# A helical minibinder at the surface of ClpC1

ClpC1 is the ATP-binding subunit of the bacterial ATP-dependent Clp protease, and it unfolds proteins for degradation. The target came from Micrococcaceae and may represent a single domain.

Target sequence: MFERFASDTRRIVGYAMDEARDSGDRRLGTEHLLLGALHEPTATGVLGVTLQQAHAAAACLDAAALQAVGLSVAGFEPTSKPAPGRKPPFSSGAKAVMATMVHRATRQHAKEITTADLLLSLLEREEQDPVTALLAAMNVDRDAVRQRLAAPL

The site combined a largely nonpolar helix face and the loop after it with acidic side chains, exposed arginines and a polar loop. The binder was an 82-residue protein of four helices.

Starting binder sequence: MKTILERAAEKMKDLFDSNNESKLNFILYRLRRIIPPKMFYEILKELKEEYGIKDEIIDNIEEELEEELEEEEEEEEEEEEE

Here is the predicted structure of the unmutated complex.
């Protein structure tokens, strides 16, 4: 499936995999795709946030969710790092993002699936999706980003 | 005395009853990642069976968890046979 990805898009998916493994997550989710994108200057420029801001916001969201139900992070932390080379599967939301990227590129008869396709597909996620919550926590203006991605370079 | 899982489910029910579905869904998505799959599946069953909650996101997460639990069972069976 990744054969149609531009080189920076492939790097972003690789970075997203690293983010999921480093956090000990069982699935590569929409948040990890955003975190992976923020390794690239194009994405940080378009989104107006840094990778460090995104990591901080994600940690705050996790703490807030646990706190809301009276749980503590200490009770549920992974005990060890994931095994090297193990690739977590995509979440249902991440699969939907990937499918949207492919369908968008196919409809446009594009030769490659670009970072813009990835970012636009992430922005189409539902209000409650993890990536949408993360963007909101960083005060990213989704409409402004869509305009930047639609503008000629 | 209620377990920590039962207390967590009760708090999620309170959010559902107060029509704060946006906050409930946020919590479901975050905790689905943090809480072990078997434990979170039990929380979801409590919400559906004990409290009668119907929520599309709960159904979607439950499907993902079932796939993960089935995959774990298949891996254990393969290891036991060889």
């Amino acid at each position: 499936m990744f054969e149609r990805f531009a080189s920076d898009t492939r790097r972003i998916v690789g970075y997203a995999m690293d983010e999921a493994r480093d956090s000990g997550d069982r699935r590569l989710g929409t948040e990890h795709l955003l975190l992976g994108a923020l390794h690239e200057p194009t994405a940080t420029g378009v989104l107006g946030v840094t990778l460090q801001q995104a990591h901080a916001a994600a940690a705050c969201l996790d703490a807030a969710a646990l706190q809301a139900v009276g749980l503590s992070v200490a009770g549920f932390e992974p005990t060890s790092k994931p095994a090297p080379g193990r690739k977590p599967p995509f979440s249902s939301g991440a699969k939907a993002v990937m499918a949207t990227m492919v369908h968008r590129a196919t409809r446009q008869h594009a030769k490659e699936i670009t970072t813009a396709d990835l970012l636009l597909s992430l922005l189409e996620r539902e209000e409650q999706d993890p990536v949408t919550a993360l963007l909101a926590a960083m005060n990213v203006d989704r409409d402004a980003v869509r305009q930047r991605l639609a503008a000629p370079l | 005395m209620k377990t920590i899982l039962e207390r967590a489910a009760e708090k999620m029910k309170d959010l559902f009853d107060s029509n704060n579905e946006s906050k409930l869904n946020f919590i479901l998505y975050r905790l689905r990642r943090i809480i072990p799959p078997k434990m979170f599946y039990e929380i979801l069953k409590e919400l559906k069976e004990e409290y009668g909650i119907k929520d599309e996101i709960i159904d979607n997460i439950e499907e993902e968890l079932e796939e993960e639990l089935e995959e774990e069972e298949e891996e254990e069976e393969e290891e036991e046979e060889e």

All structures and outcomes described here were computed by structure prediction, and binding was never measured. Each trial mutated the best design so far, called the parent sequence. Residues belong to the binder unless assigned to the target.

## The polar margins and helix 3

In trial 1, P37W+E68Y reduced predicted binding. E68, on helix 4, had formed salt bridges with target R26 and R27, whereas the neutral tyrosine only rested against target R26. At the start of helix 3, W37 lost the contact that proline had made with that same arginine. The binder also shifted, and neither mutation could be blamed separately.

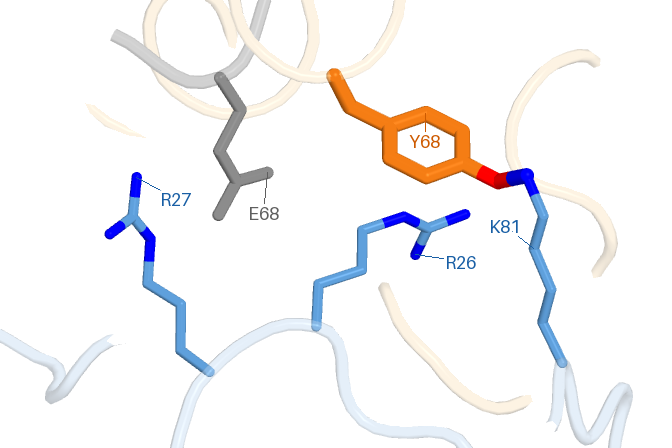
E68Y beside target R26, R27 and K81, with the old side chain gray, the new one orange and target residues blue. Dashes in these pictures mark polar contacts in a single prediction; some don't hold up in repeat predictions, and the text doesn't count them.

Trial 2 tested P37W alone, and it came out behind in the prediction. Position 37 again lost target R26, and Y29 parted from target Q128. The tryptophan was thus a liability even with E68 intact, perhaps because a compact, rigid proline better suited the start of the helix.

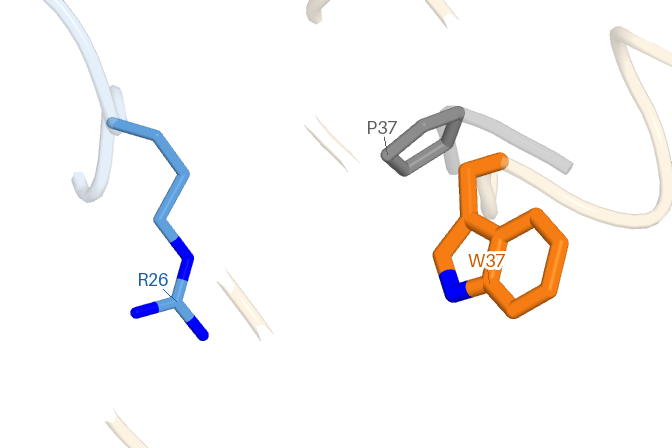
P37W with target R26.

Y29F+E64I, in trial 3, was disfavored by the calculation. Y29 on helix 2 had lain against target Q128 and P130, while E64 on helix 4 had hydrogen-bonded to the backbone and side chain of target S92. Neither replacement held a stable contact. Both removed oxygen atoms from a polar margin, although their separate costs remained unknown.

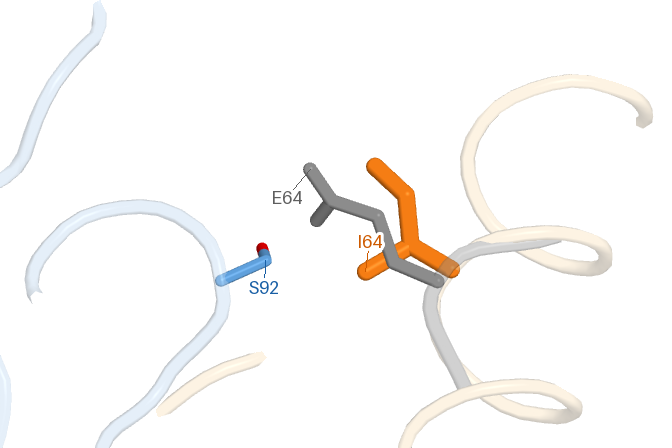
E64I near target S92, with the old binder laid onto the new pose.

Trial 4 introduced E46I+Y51F, and predicted binding improved. Both positions lay on helix 3, and neither engaged the target consistently before or after, so the contacts did not explain the gain. More hydrophobic side chains may have steadied the binder's own fold. The pair was carried into the parent sequence.

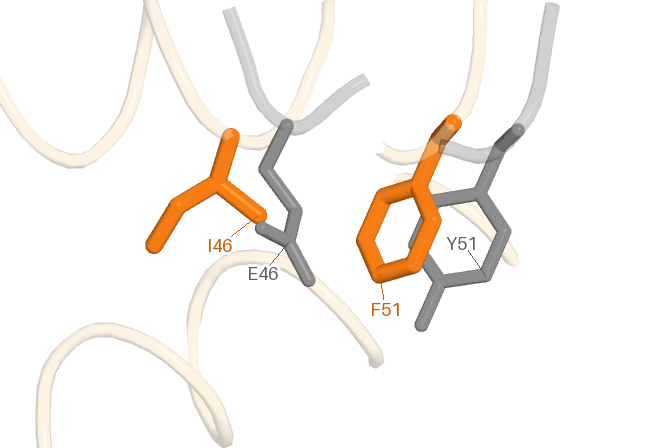
E46I+Y51F, with no target residue close enough to be drawn.

## Helices 1 and 2 and their surroundings

With Y29R+R32A, trial 5 gave a poorer predicted binder. R29 only grazed target Q128 and lacked the tyrosine's contact with target P130. A32 removed a positive charge from beside target R26 and R27, but the backbone hydrogen bond to target R26 disappeared too. Any relief of repulsion, even with a new salt bridge from E72 to target R26, apparently failed to cover the losses.

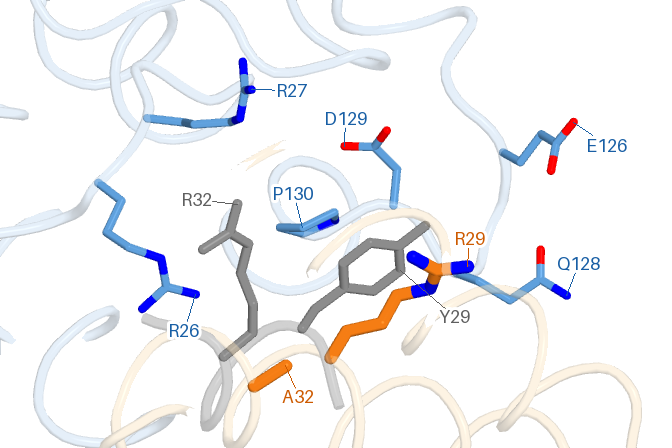
Y29R+R32A among target R26, R27, Q128 and P130.

The single mutation of trial 6, I34S, was expected to hurt binding. At the end of helix 2, isoleucine had fitted against target D62, L66 and F76, and serine retained only the aspartate. The backbone hydrogen bond from R32 to target R26 was also lost. A small polar side chain seemed unable to cover this hydrophobic patch.

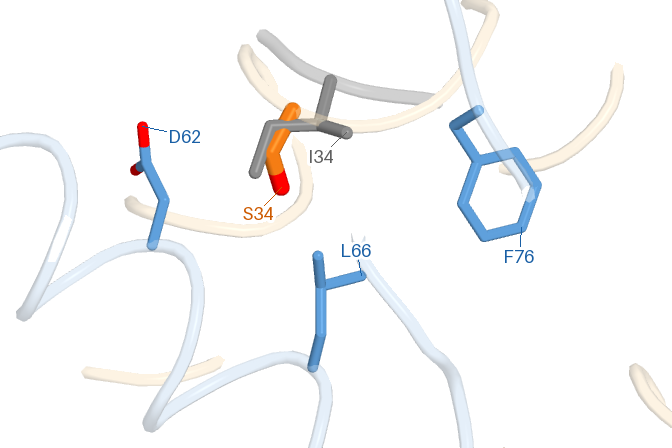
I34S facing target D62, L66 and F76.

In trial 7, K11R+R33M greatly reduced predicted binding. On helix 1, R11 kept the lysine's contact with target V69 and added target G70. On helix 2, M33 lay against target D25 and R27 but could not replace the arginine's salt bridges to target D25 and D62. Losing those charge pairs was the likelier cause, though it was not tested alone.

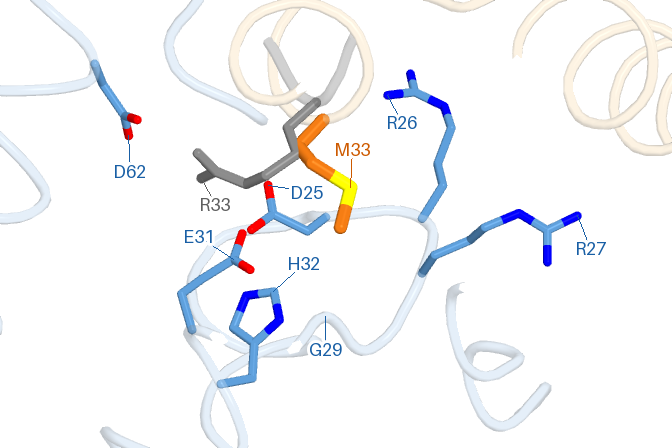
R33M with target D25, R27, D62 and their neighbors.

K11Y left predicted binding essentially unchanged in trial 8 and was not retained. The ring reached target A68 as well as V69, but M12 lost target V69 and I27 lost target A65. Nonpolar contact appeared to have been redistributed with no net benefit.

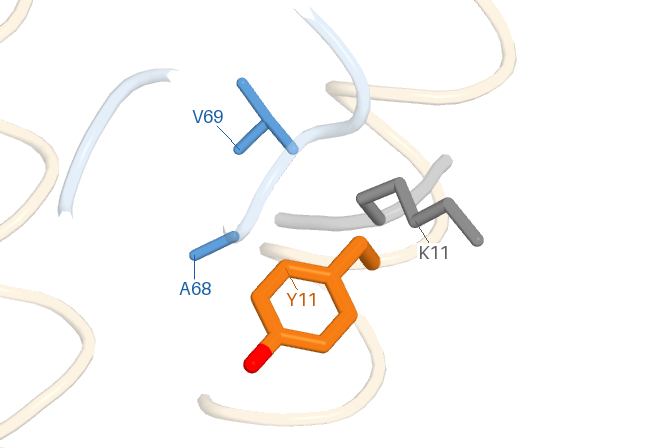
K11Y beside target A68 and V69.

Trial 9, K11E+E68D, came out far behind in the prediction. E11 still touched target V69 despite its reversed charge. The shorter D68 kept a salt bridge to target R27 but no longer reached target R26, and A8, F26 and Y29 each lost a contact. Glutamate's length may have been needed to span both arginines, although the reversal at position 11 could also have contributed.

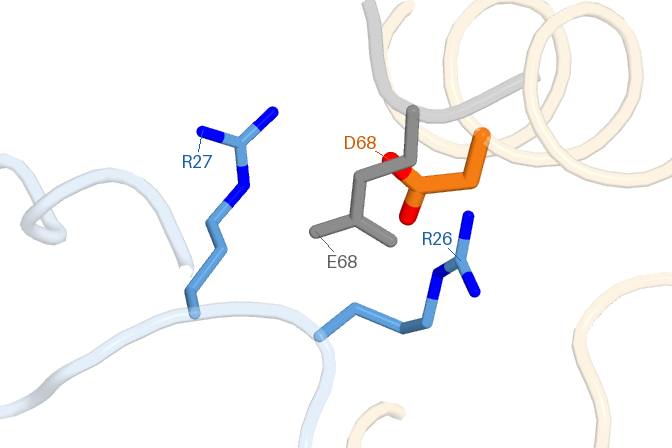
E68D with target R26 and R27.

The calculation disfavored I34K+P37A+E64L in trial 10. Like serine before it, K34 met target D62 but left target L66 and F76. A37 lost target R26, and L64 merely brushed target S92, without glutamate's hydrogen bonds. The bridge from R33 to target D62 also broke. New salt bridges farther along the acidic end of the binder evidently did not compensate.

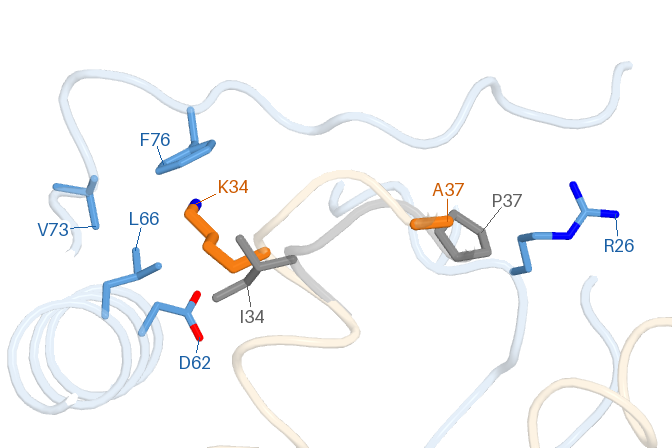
I34K+P37A near target R26, D62, L66 and F76.

Trial 11 combined L31W+P36Y+E68W and produced a much poorer predicted binder. In the parent sequence, L31 had nestled among target A65, L66 and V69, P36 had met target F76, and E68 had paired with target R26 and R27. The mutant could not be placed reliably, so its contacts were unknown. Crowding by large rings and loss of charge were both plausible causes.

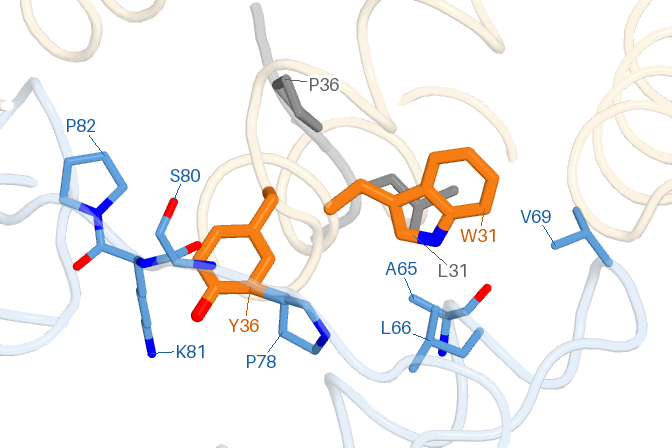
L31W+P36Y with target A65, L66, V69 and P78.

Predicted binding was about the same after R32W in trial 12, and the parent sequence stood. Tryptophan preserved the backbone hydrogen bond to target R26 while removing the like charge near target R26 and R27. However, E64 and E67 lost contacts with target R27, and E64 lost its bond to the backbone of target S92, possibly cancelling any benefit.

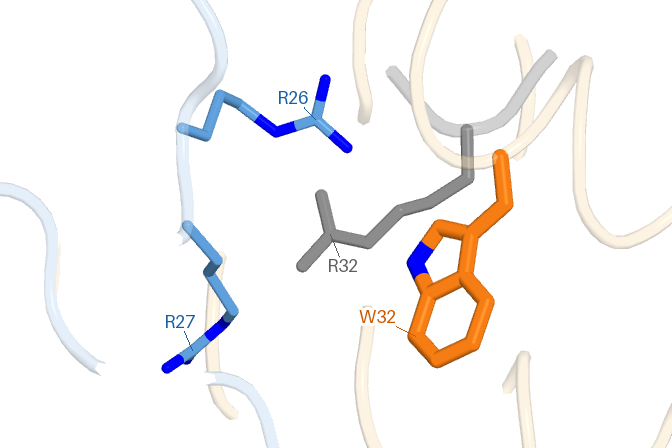
R32W beside target R26 and R27.

## Along helix 2, its adjoining loop and helix 4

In trial 13, F26I+I35F+E80P came out ahead in the prediction. F26 had contacted target L61 and A65, whereas I26 turned to target Q128 and A133. In the loop after helix 2, F35 kept the isoleucine's contact with target F76, added target L71 and made a backbone hydrogen bond to target R26. Position 80 had no lasting contact in either form. Broader hydrophobic coverage by the ring was a reasonable explanation, but no mutation was isolated. All three joined the parent sequence.

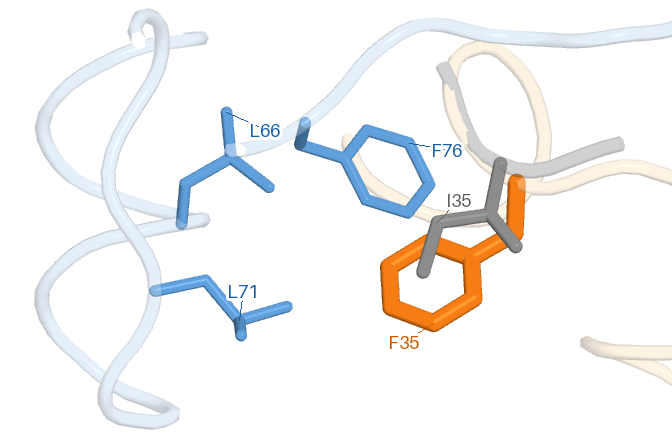
I35F among target L66, L71 and F76.

I27E+I57R+E71Q was strongly disfavored by the calculation in trial 14. I27 had covered target A65 and A68, and E27 kept only the first. On helix 4, R57 lost a marginal contact with target Q128, and Q71 lost a salt bridge to target R86. Setting a carboxylate against alanine methyl groups was probably costly, since they offer nothing in exchange for displaced water, but the other mutations may have shared the blame.

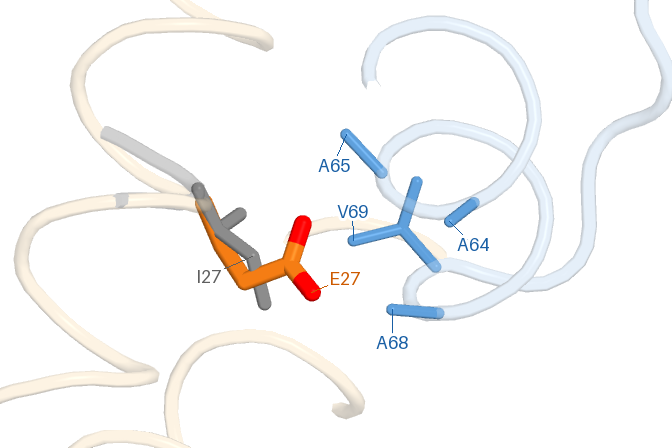
I27E opposite target A64, A65, A68 and V69.

Trial 15 made the mutations I34V+F35Y+E64Q, which reduced predicted binding. The smaller V34 held target D62 and L66 but lost target F76. Y35 also left that ring, lying instead against target L66, L71 and V73. Q64 gave up the salt bridge to target R27 and the hydrogen bonds to target S92. Each change was chemically modest, yet together they shifted the binder on the site.

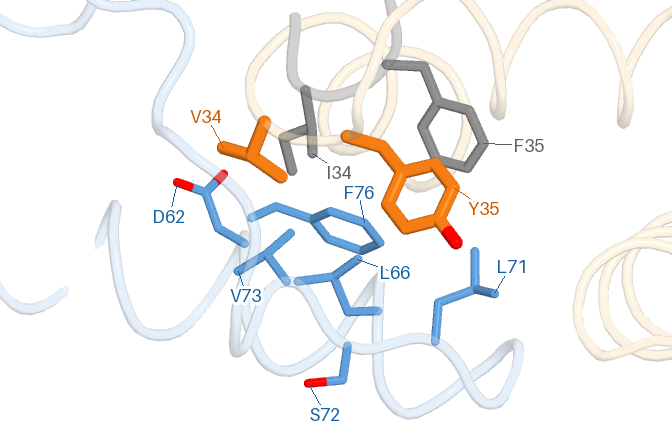
I34V+F35Y with target D62, L66, L71, V73 and F76.

With E75Q, in trial 16, predicted binding was effectively unchanged, and the mutation was not kept. A salt bridge from helix 4 to target R86 dwindled to a glancing contact. This peripheral pair may have mattered little because E71 also bridged to that arginine.

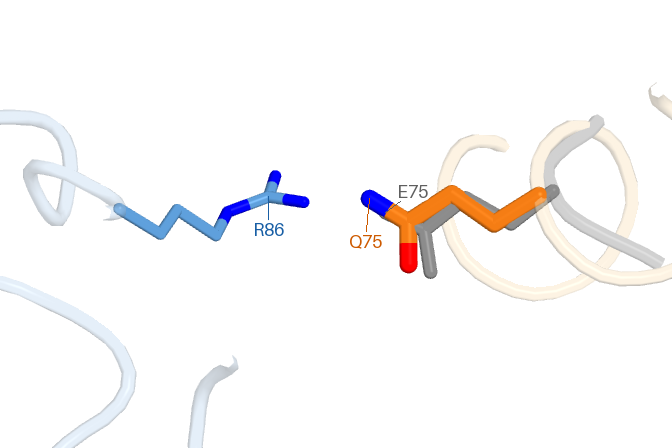
E75Q near target R86.

In trial 17, R30K+P37D was expected to hurt binding severely. R30 had made salt bridges in the target's acidic patch around D62, hydrogen-bonded to the backbone of target A58 and lain along target L61 and A65. P37 had touched target R26. No dependable arrangement emerged for the mutant. Lysine keeps the charge but lacks arginine's broad, planar array of hydrogen-bond donors, which may have mattered, as may the loss of proline.

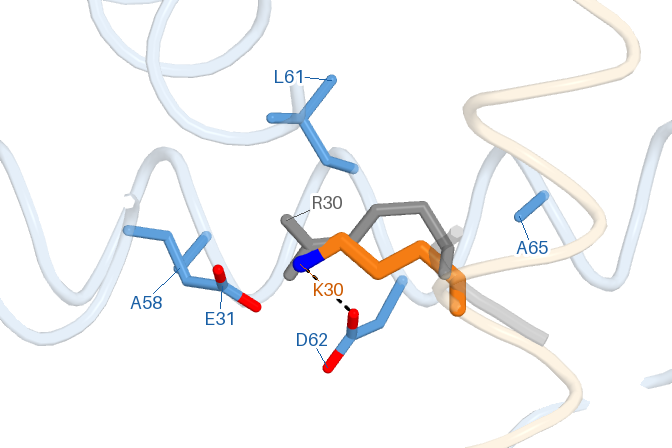
R30K with target E31, A58, L61, D62 and A65.

Trial 18 tested S22V, which the calculation favored. Near the start of helix 2, serine had only skimmed target E127 and Q128, whereas valine settled against both. Its branched side chain probably covered the carbon portions of these polar residues more fully. The mutation was retained.

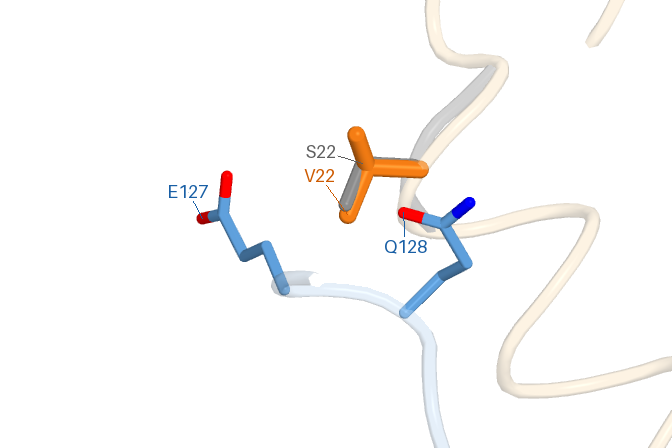
S22V beside target E127 and Q128.

## The assembled interface

The best design carried S22V+F26I+I35F+E46I+Y51F+E80P. It was a far better predicted binder than the starting sequence, and its interface was modelled with confidence.

Final binder sequence: MKTILERAAEKMKDLFDSNNEVKLNIILYRLRRIFPPKMFYEILKILKEEFGIKDEIIDNIEEELEEELEEEEEEEEEEPEE

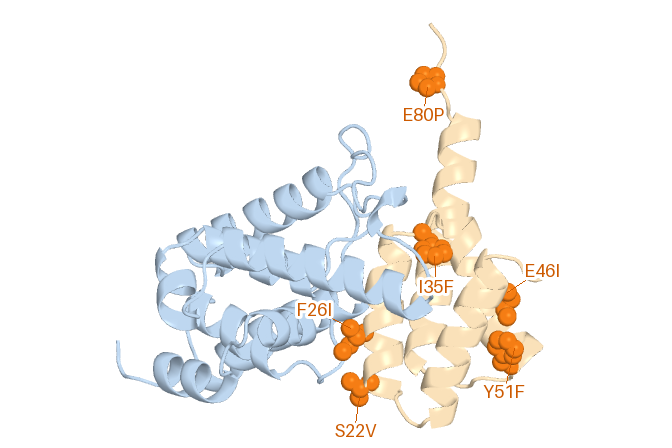
The whole final complex, with the target pale blue, the binder pale orange and side chains that differ from the start as orange spheres.

The predictions favored a binder centered on helix 2, with aliphatic I27, L31 and I34 covering the target's nonpolar surface from A65 to F76, and with R30 and R33 pairing with its aspartates. Valine was preferred to serine at position 22. Isoleucine at 26 and phenylalanine at 35 were favored as part of a group, as was the hydrophobic pair at 46 and 51, away from the interface. At the margins, the better predicted binders kept Y29, P37 and glutamates at 64 and 68, the acids meeting target R26, R27 and S92.

The calculation disfavored serine at 34 and tryptophan at 37 on their own. It also disfavored combinations that put charge at 27 or 34, introduced large rings at 31, 36 and 68, replaced R30 or R33, or neutralized or shortened the glutamates at 64 or 68. Tyrosine at 11, tryptophan at 32 and glutamine at 75 were tolerated without predicted gain.